Side-chain changes in a nanobody modelled against an allophanate hydrolase C-terminal domain-containing protein

An arginine on a helix marked the binding site on the target, an allophanate hydrolase C-terminal domain-containing protein from Actinomycetes. A nanobody (VHH) was varied against this site, and each mutant was compared with the parent sequence, meaning the best design up to that point. All structures were predicted, and every outcome came from comparing modelled interfaces, with nothing measured.

Target sequence: MALIFLNGGGMRGGPLHHQLQGTPLLCVARSAPRYRYFSVGDRFPAMHASGSGRVVGEVYDVPLTVLRDHLLPAEPPELEIGVIELADGSAALATVLRDAYLDSRELTDITAVGDWRAYLAGKP

Starting nanobody sequence: QLQLVESGGGLVQAGGSLRLSCTASGSTWLMGWFRQGPGKEREFVAYILVDDGSTYYADSVKGRFTISRDNAKNTLYLQMNSLKSEDTAVYYCAALDEDSDWRPVWGKGTRVTVSS

The predicted pose of the binder on its target:
């Protein structure tokens, strides 16, 4: 079992939520205020530990087989597994932006929004 | 085509209350409210997930505004209490339909003016 913080398409309502294989939501959470948050070409969001923003997400306690076989294979190459801090000071796994992609022209800084579902619903 | 029709906007004194409504013509999985104040960019207010009723709020309205939905009427509500002059805006209903595109559908907006 591993605690995973989802903040993109794997959350409830998202196109990748089925990848959780029925793993129930543990809680709604926000990250600690240590992150920048990006839209990567409006295809998926990305956190990076280089800011002061909070990110809204969902915590799941997933079997390692679900992580290996479903969640990680669906992740884009711009992201890597990391450990993030939640608002209550606890730690969780999350996918984060690889440092090599920080200069990508596909990035839009959405730290001020801090919530992927809100960002998508607000697009023109 | 999904259609959204807002109502309930108006003029109200600071500290007052107002209730906005938005009726959807079809199925949605997320419905929400956004607003655009004079000379400002459109900003997020609140959304609700249709399946289980989970709600999310912008920090600026948390504790003062309540989003809710009547499933039978396919109607989204925004109860706005303790209104401030900063809440003056055109309020838009938005929805994400069950299409995998993640493209929002917008209402025409309803104007809320909070007088000091």
């Amino acid at each position: 079992m591993a605690l995973i913080f989802l903040n993109g398409g794997g959350m409830r309502g998202g196109p990748l939520h089925h990848q959780l294989q029925g793993t129930p939501l543990l809680c709604v959470a926000r990250s600690a205020p240590r992150y920048r948050y990006f839209s990567v070409g409006d295809r998926f969001p990305a956190m990076h530990a280089s800011g002061s923003g909070r990110v809204v997400g969902e915590v799941y306690d997933v079997p390692l087989t679900v992580l290996r076989d479903h969640l990680l294979p669906a992740e884009p190459p711009e992201l890597e597994i990391g450990v993030i801090e939640l608002a209550d000071g606890s730690a969780a796994l999350a996918t984060v932006l690889r440092d090599a992609y920080l200069d990508s022209r596909e990035l839009t800084d959405i730290t001020a929004v801090g919530d992927w579902r809100a960002y998508l619903a607000g697009k023109p | 085509q999904l259609q959204l029709v807002e109502s309930g906007g108006g003029l109200v004194q600071a500290g007052g209350s107002l209730r906005l409504s938005c009726t959807a013509s079809g199925s949605t999985w997320l419905m929400g409210w956004f607003r655009q104040g004079p000379g400002k960019e459109r900003e997020f207010v609140a959304y609700i997930l249709v399946d289980d009723g989970s709600t999310y709020y912008a920090d600026s309205v948390k504790g003062r505004f309540t989003i809710s939905r009547d499933n039978a009427k396919n109607t989204l509500y925004l109860q706005m209490n303790s209104l401030k002059s900063e809440d003056t805006a055109v309020y838009y209903c938005a929805a994400l339909d069950e299409d995998s595109d993640w493209r929002p559908v917008w209402g025409k907006g309803t104007r809320v003016t909070v007088s000091s």

Residues were numbered sequentially along each chain, without an antibody numbering scheme. In the starting model, the helical arginine, target Arg117, lay against binder Leu30, Tyr47, Leu49 and Tyr56. Target Arg12, in a loop, formed a salt bridge with binder Asp52 and hydrogen bonds with binder Ser54 and Tyr56, while target Arg30, on a strand, paired with binder Asp59. Binder Phe34, Phe44, Trp102, Pro104 and Trp106 covered the stretch from target Ala118 to Lys123, where the helix gave way to a loop.

The first mutant combined p.Leu49Arg with p.Tyr56Trp and underperformed the starting design in silico. Binder Leu49 had rested against target Arg12 and Arg117, and binder Tyr56 had hydrogen-bonded to the same arginines while touching target Val28 and Val56. The mutant could not be placed reliably. A positive charge beside the arginines and the loss of the tyrosine hydroxyl were both plausible causes.

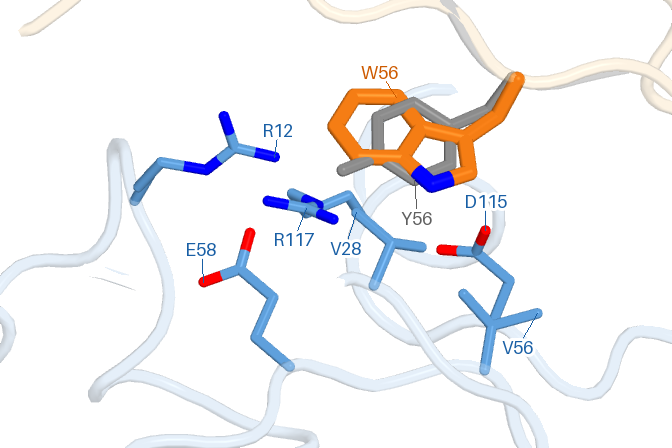
The p.Tyr56Trp change is overlaid on the parent pose, with the old side chain gray, the new one orange, and target residues including Arg12, Val28, Val56 and Arg117 blue. Each close-up shows one of several predicted models, with close polar atoms joined by dashes; the description keeps to bonds found in a majority of the models.

The pairing of p.Leu49Asn and p.Pro104Arg was predicted to be harmful. It replaced the nonpolar side chains that had met target Arg12 and Arg117 (binder Leu49) and target Ala121 (binder Pro104). No dependable complex emerged, and the effects of the two changes could not be separated.

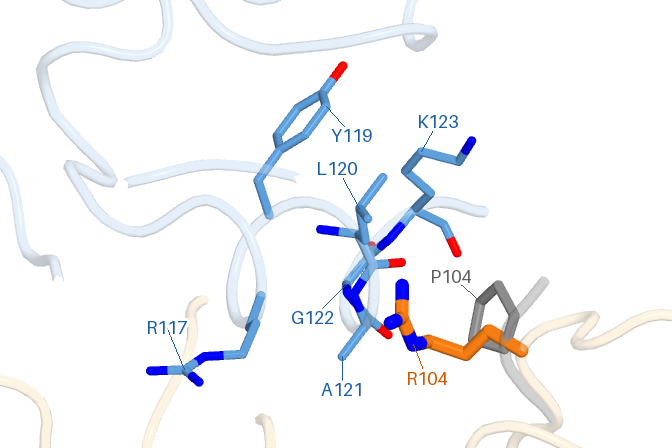
The p.Pro104Arg change is set on the parent pose near target Leu120, Ala121 and Lys123.

On its own, p.Pro104Trp underperformed in silico. The compact proline had sat against target Ala121, whereas the tryptophan mutant had no well-defined binding position. An indole ring may have been too large for the space at the end of the helix.

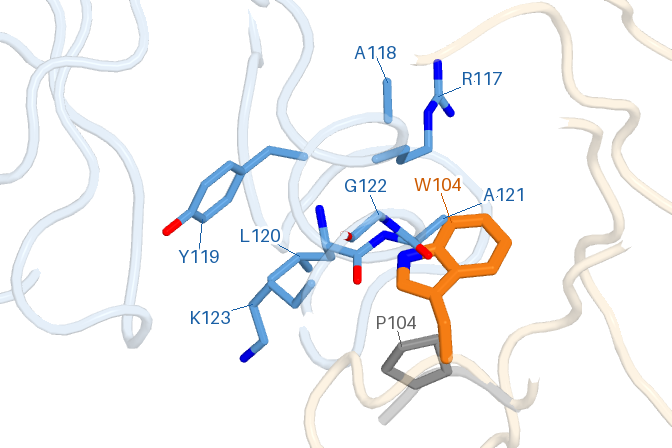
The p.Pro104Trp change is shown on the parent pose with target Arg117 through Lys123.

A mutant carrying p.Glu98Asp and p.Pro104Asn outperformed the starting design in silico by a wide margin and became the parent sequence. Where proline had only touched target Ala121, binder Asn104 lay against Ala121 and Lys123 and hydrogen-bonded to their backbone. Binder Trp29, Leu96 and Trp106 also gained packing against target Arg117, Leu120 and Lys123, respectively. The last turn of a helix typically exposes carbonyl oxygens, which suit an amide donor. Binder residue 98 made no lasting target contact in either form, so Asn104 was the likelier contributor, although it was not introduced alone.

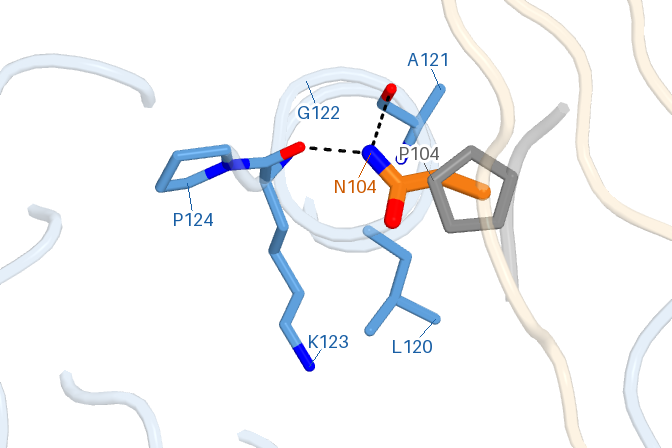
The p.Pro104Asn change appears beside target Leu120 through Pro124.

Together, p.Tyr56Leu and p.Asn104Gly were predicted to be very harmful. Leucine could not reproduce the tyrosine's hydrogen bonds to target Arg12 and Arg117, and glycine had no side chain to reach the backbone of target Ala121 and Lys123. The mutant's placement was uncertain, possibly because polar anchors had been removed from separate parts of the site.

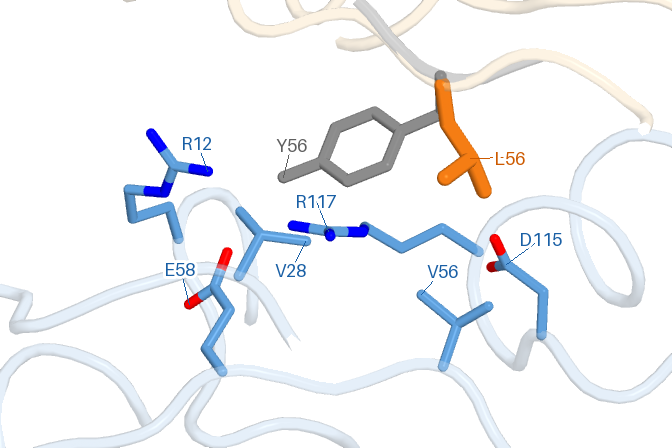
The p.Tyr56Leu change is overlaid on the parent pose among target Arg12, Val28, Val56 and Arg117.

With p.Leu30Glu and p.Leu96Gln, the nanobody greatly underperformed in silico. Binder Leu30 had contacted target Arg117, and binder Leu96 had contacted target Leu120 and Ala121. Although glutamate can pair with arginine, no credible complex was obtained. Lost nonpolar packing was a possible reason, but this mutant did not show which change mattered.

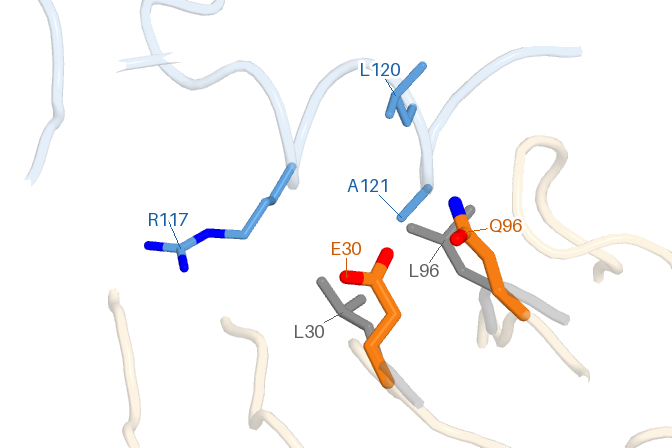
The p.Leu96Gln and p.Leu30Glu changes are placed on the parent pose with target Arg117, Leu120 and Ala121.

The combination of p.Tyr47Lys and p.Ala94Leu was predicted to be strongly harmful. Binder Tyr47 had hydrogen-bonded to target Asp115 and Arg117 and packed against them and Ala118, whereas lysine bonded only to the Ala118 backbone. Binder Leu94 pressed on target Ala121, which alanine had only grazed, and the nanobody shifted. Target Arg12 exchanged its salt bridge with binder Asp52 for one with Asp51 and gained contact with binder Trp29. Target Ala118 met binder Leu30 in place of Phe44, and binder Leu49 left target Arg117. The new contacts apparently did not compensate for those lost.

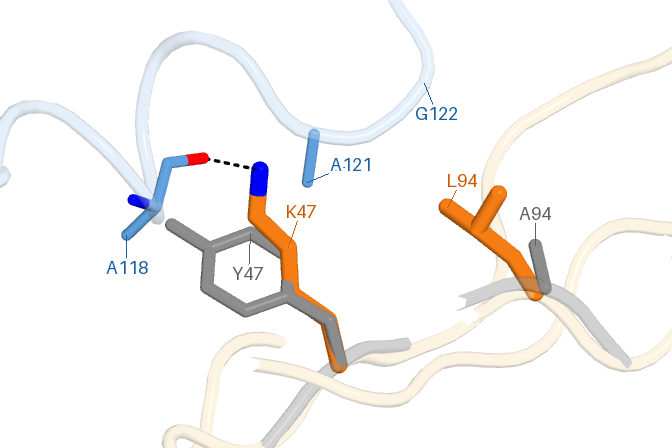
The p.Tyr47Lys and p.Ala94Leu changes are shown near target Ala118, Ala121 and Gly122, with the old binder laid onto the new pose.

The mutant bearing p.Asp52Trp and p.Leu96Tyr underperformed severely in silico. It removed the charge that had paired with target Arg12 and put a larger ring where leucine had met target Leu120 and Ala121. Its orientation on the target was unresolved, and either the missing salt bridge or the added bulk could have been responsible.

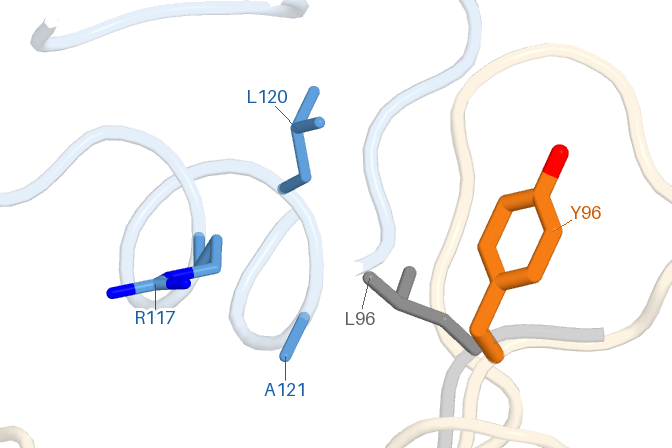
The p.Leu96Tyr change is drawn on the parent pose beside target Arg117, Leu120 and Ala121.

The single change p.Asn104Ser was predicted to be harmless, but it offered no advantage and was not retained. Serine kept the contact with target Ala121 and the hydrogen bond to the Lys123 backbone, while giving up the bond to Ala121 and the packing against Lys123. A smaller neutral donor thus seemed sufficient in this background.

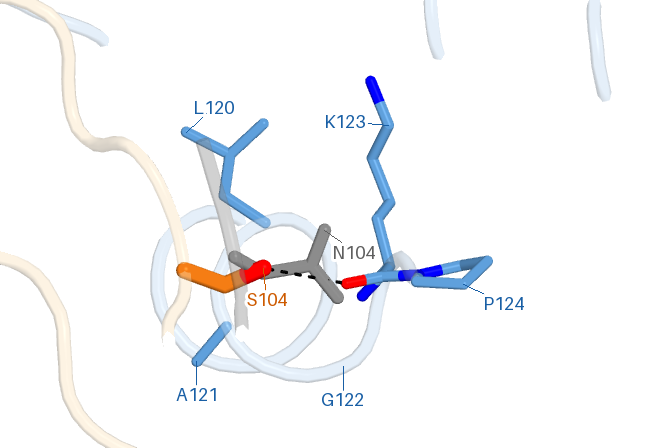
The p.Asn104Ser change is shown with target Leu120 through Pro124.

Introducing p.Tyr56Asp was predicted to do considerable harm. Tyrosine had linked target Arg12 and Arg117 while its ring covered target Val28 and Val56, and the aspartate mutant yielded no trustworthy arrangement. Despite its complementary charge, aspartate was probably too short and too polar to serve both the arginines and the valines.

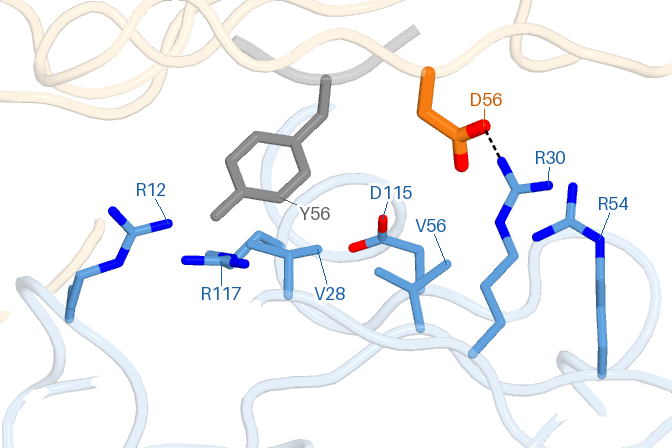
The p.Tyr56Asp change appears with target residues including Arg12, Val28, Arg30, Val56 and Arg117.

The p.Asp52Ser mutant heavily underperformed the parent sequence in silico. Serine remained small and polar but could not form the salt bridge with target Arg12, and the complex was no longer predicted with confidence. Because this change stood alone, it suggested that the carboxylate was an important anchor.

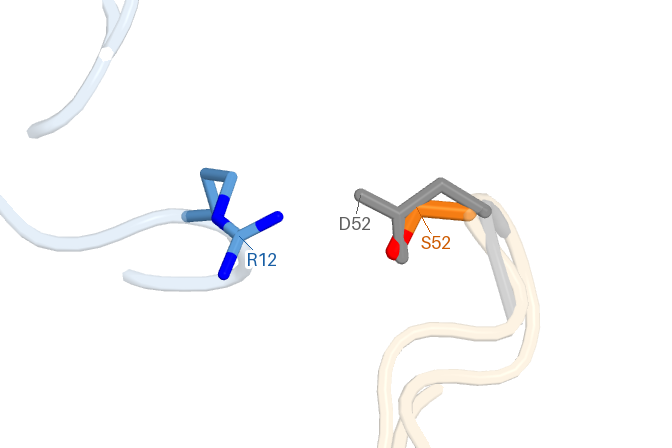
The p.Asp52Ser change is overlaid on the parent pose next to target Arg12.

Tested alone, p.Tyr56Trp was predicted to be very harmful. Tryptophan still offered an aromatic surface for target Val28 and Val56, but it was bulkier and lacked the hydroxyl suited to target Arg12 and Arg117. No reliable binding mode was found. Taken with the aspartate result, this implied that the position needed ring and hydroxyl together.

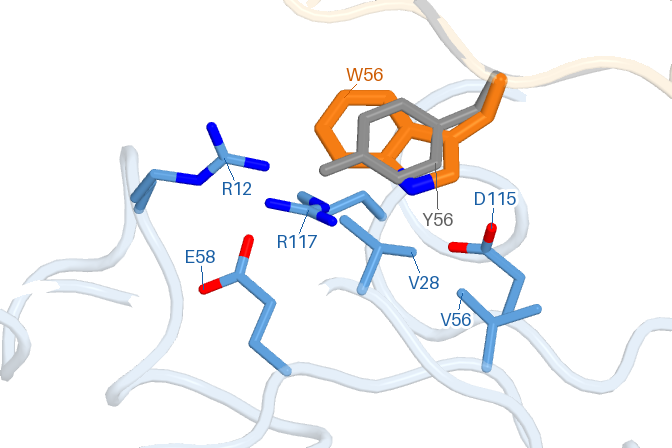
The p.Tyr56Trp change is set on the parent pose among target Arg12, Val28, Val56 and Arg117.

In silico, p.Asn104Asp underperformed by a large margin. Asparagine had bonded to the backbone of target Ala121 and Lys123, whereas the aspartate mutant could not be positioned with any certainty. The two side chains are nearly the same shape, but aspartate is charged and, unlike asparagine or serine, cannot donate a hydrogen bond. It was probably a poor match for the carbonyl oxygens at the helix end.

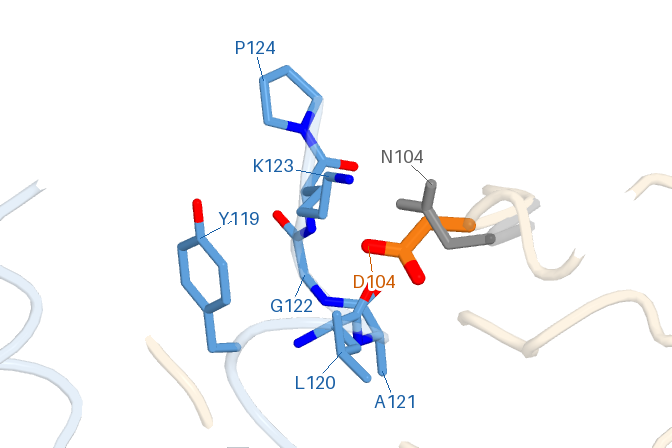
The p.Asn104Asp change is drawn on the parent pose with target Tyr119 through Pro124.

The change p.Trp102Arg was predicted to be helpful and was carried into the parent sequence. Tryptophan had lain against target Gly14, Pro15 and Leu120, and arginine instead hydrogen-bonded to the backbone of target Arg43. A long, flexible donor may have suited this spot better than a rigid ring, even at the cost of nonpolar contact.

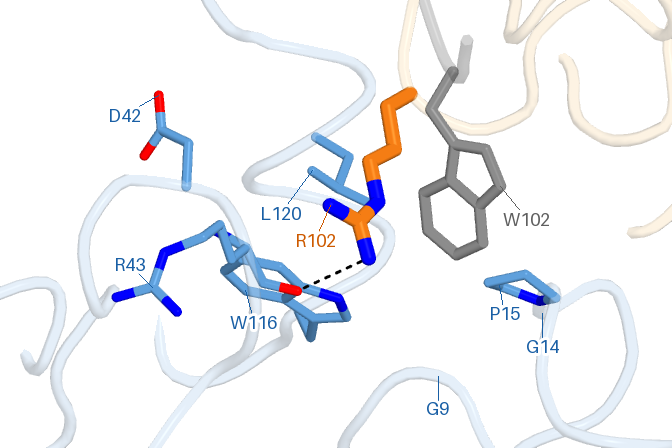
The p.Trp102Arg change is shown with target residues including Gly14, Pro15, Asp42, Arg43 and Leu120.

A mutant with p.Ser100Asn and p.Asn104Ser underperformed this new parent sequence in silico. Binder residue 100 had no persistent target contact before or after, and Ser104 again lacked the hydrogen bond to target Ala121 and the packing against Lys123. Since serine had been tolerated earlier, the contacts did not establish whether the decline came from position 100 or from a greater need for asparagine alongside binder Arg102.

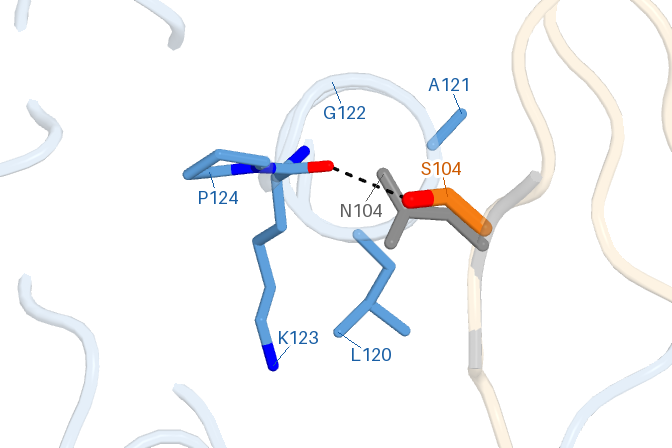
The p.Asn104Ser change appears beside target Leu120 through Pro124.

Combining p.Leu96Gln with p.Ser100Asp was predicted to be helpful, and both changes entered the parent sequence. Binder Gln96 kept leucine's contact with target Ala121 but not with Leu120, and binder Asp100, like the serine before it, had no stable partner on the target. Binder Asn104 moved a hydrogen bond from the backbone of target Ala121 to that of Leu120, while binder Leu49 and Ser54 lost their contacts with target Arg12. These rearrangements did not readily explain the gain. The result did hint that p.Leu30Glu had been the more damaging member of the earlier pair containing p.Leu96Gln.

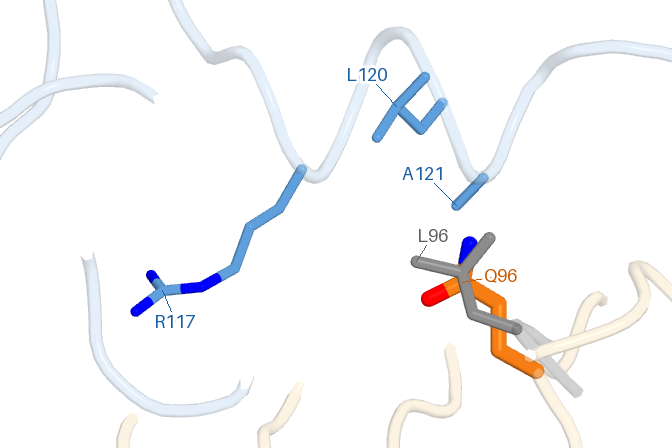
The p.Leu96Gln change is shown near target Arg117, Leu120 and Ala121.

The mutant carrying p.Gln96Leu and p.Asn104Ser greatly underperformed in silico. Binder Leu96 regained contact with target Leu120, and binder Ser54 recovered its hydrogen bond to target Arg12. Binder Ser104 bonded to the backbone of target Lys123 but lacked asparagine's bond to Leu120. That loss may have mattered, although neither change was isolated in this background and the contacts hardly accounted for so large a drop.

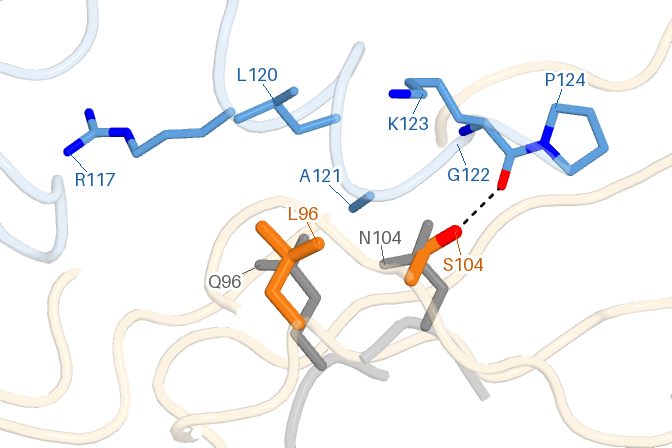
The p.Asn104Ser and p.Gln96Leu changes appear with target Arg117 and Leu120 through Pro124.

Jointly, p.Tyr56Glu and p.Arg102Thr were predicted to be highly harmful. In the parent sequence, binder Tyr56 bonded to target Arg12 and Arg117 and touched target Val56, while binder Arg102 now reached the backbone of target Gly13. The mutant gave no convincing complex. Glutamate lacked the ring and threonine the reach, and the outcome was consistent with the other replacements of Tyr56.

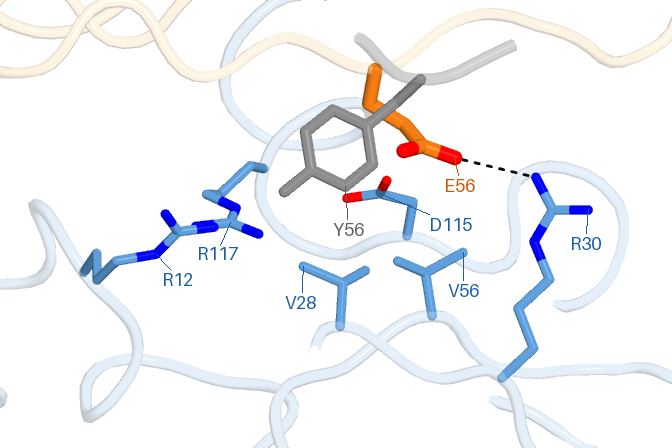
The p.Tyr56Glu change is shown with target Arg12, Val28, Arg30, Val56, Asp115 and Arg117.

With p.Gln96Lys and p.Asn104Pro, the nanobody underperformed sharply in silico. Both original side chains had touched target Ala121, and proline could not supply asparagine's hydrogen bonds to the backbone of target Leu120 and Lys123. The mutant's binding position remained uncertain, so any additional cost of the lysine charge could not be judged.

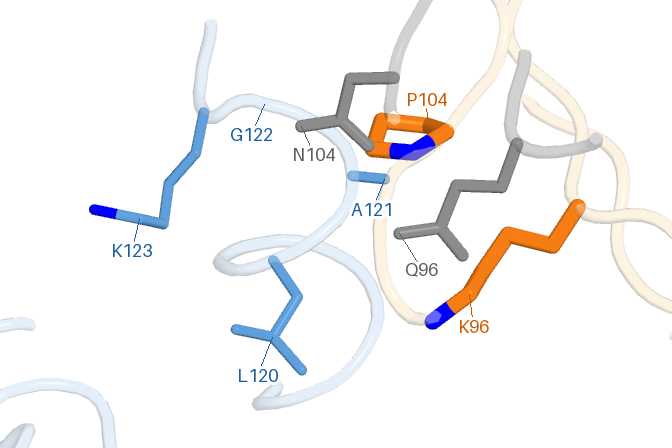
The p.Asn104Pro and p.Gln96Lys changes are overlaid on the parent pose beside target Leu120 through Lys123.

The best design overall carried p.Leu96Gln, p.Glu98Asp, p.Ser100Asp, p.Trp102Arg and p.Pro104Asn. It far outperformed the starting nanobody in silico, and its interface was predicted with confidence.

Final nanobody sequence: QLQLVESGGGLVQAGGSLRLSCTASGSTWLMGWFRQGPGKEREFVAYILVDDGSTYYADSVKGRFTISRDNAKNTLYLQMNSLKSEDTAVYYCAAQDDDDDRRNVWGKGTRVTVSS

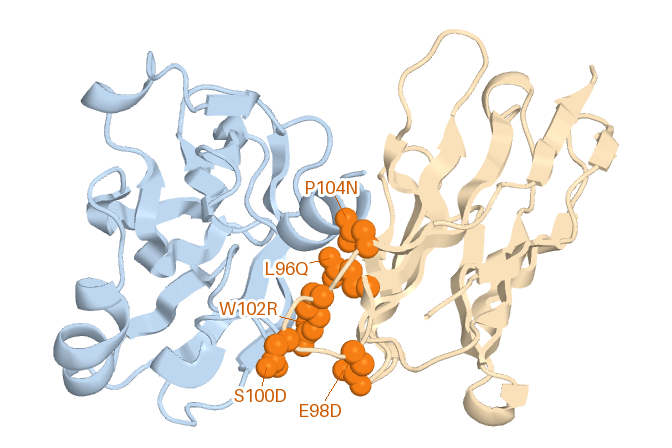
The whole final complex is shown with the target pale blue, the binder pale orange, and side chains that differ from the start as orange spheres.

Around target Arg12 and Arg117, the predictions favored keeping an acidic side chain at binder position 52 and tyrosine at position 56, both supported by single changes. Binder Tyr47, Leu30 and Leu49 also appeared worth keeping against Arg117, though they were altered only in pairs. Binder Trp29, Phe34, Phe44 and Trp106 supplied aromatic packing, and binder Asp59 paired with target Arg30 despite the nearby like charge of binder Lys62, but none of these was varied.

Where the target offered backbone, the predictions favored hydrogen-bond donors: a compact, neutral one at binder position 104, preferably asparagine, and arginine at position 102. Binder Gln96 and Asp100 were favored as a pair, and Asp98 had no demonstrated role of its own. The changes to avoid, according to the models, were replacing binder Tyr56, removing the charge of Asp52, and placing a bulky or acidic side chain at position 104, along with, more tentatively, introducing charge at the binder positions packed around target Arg117.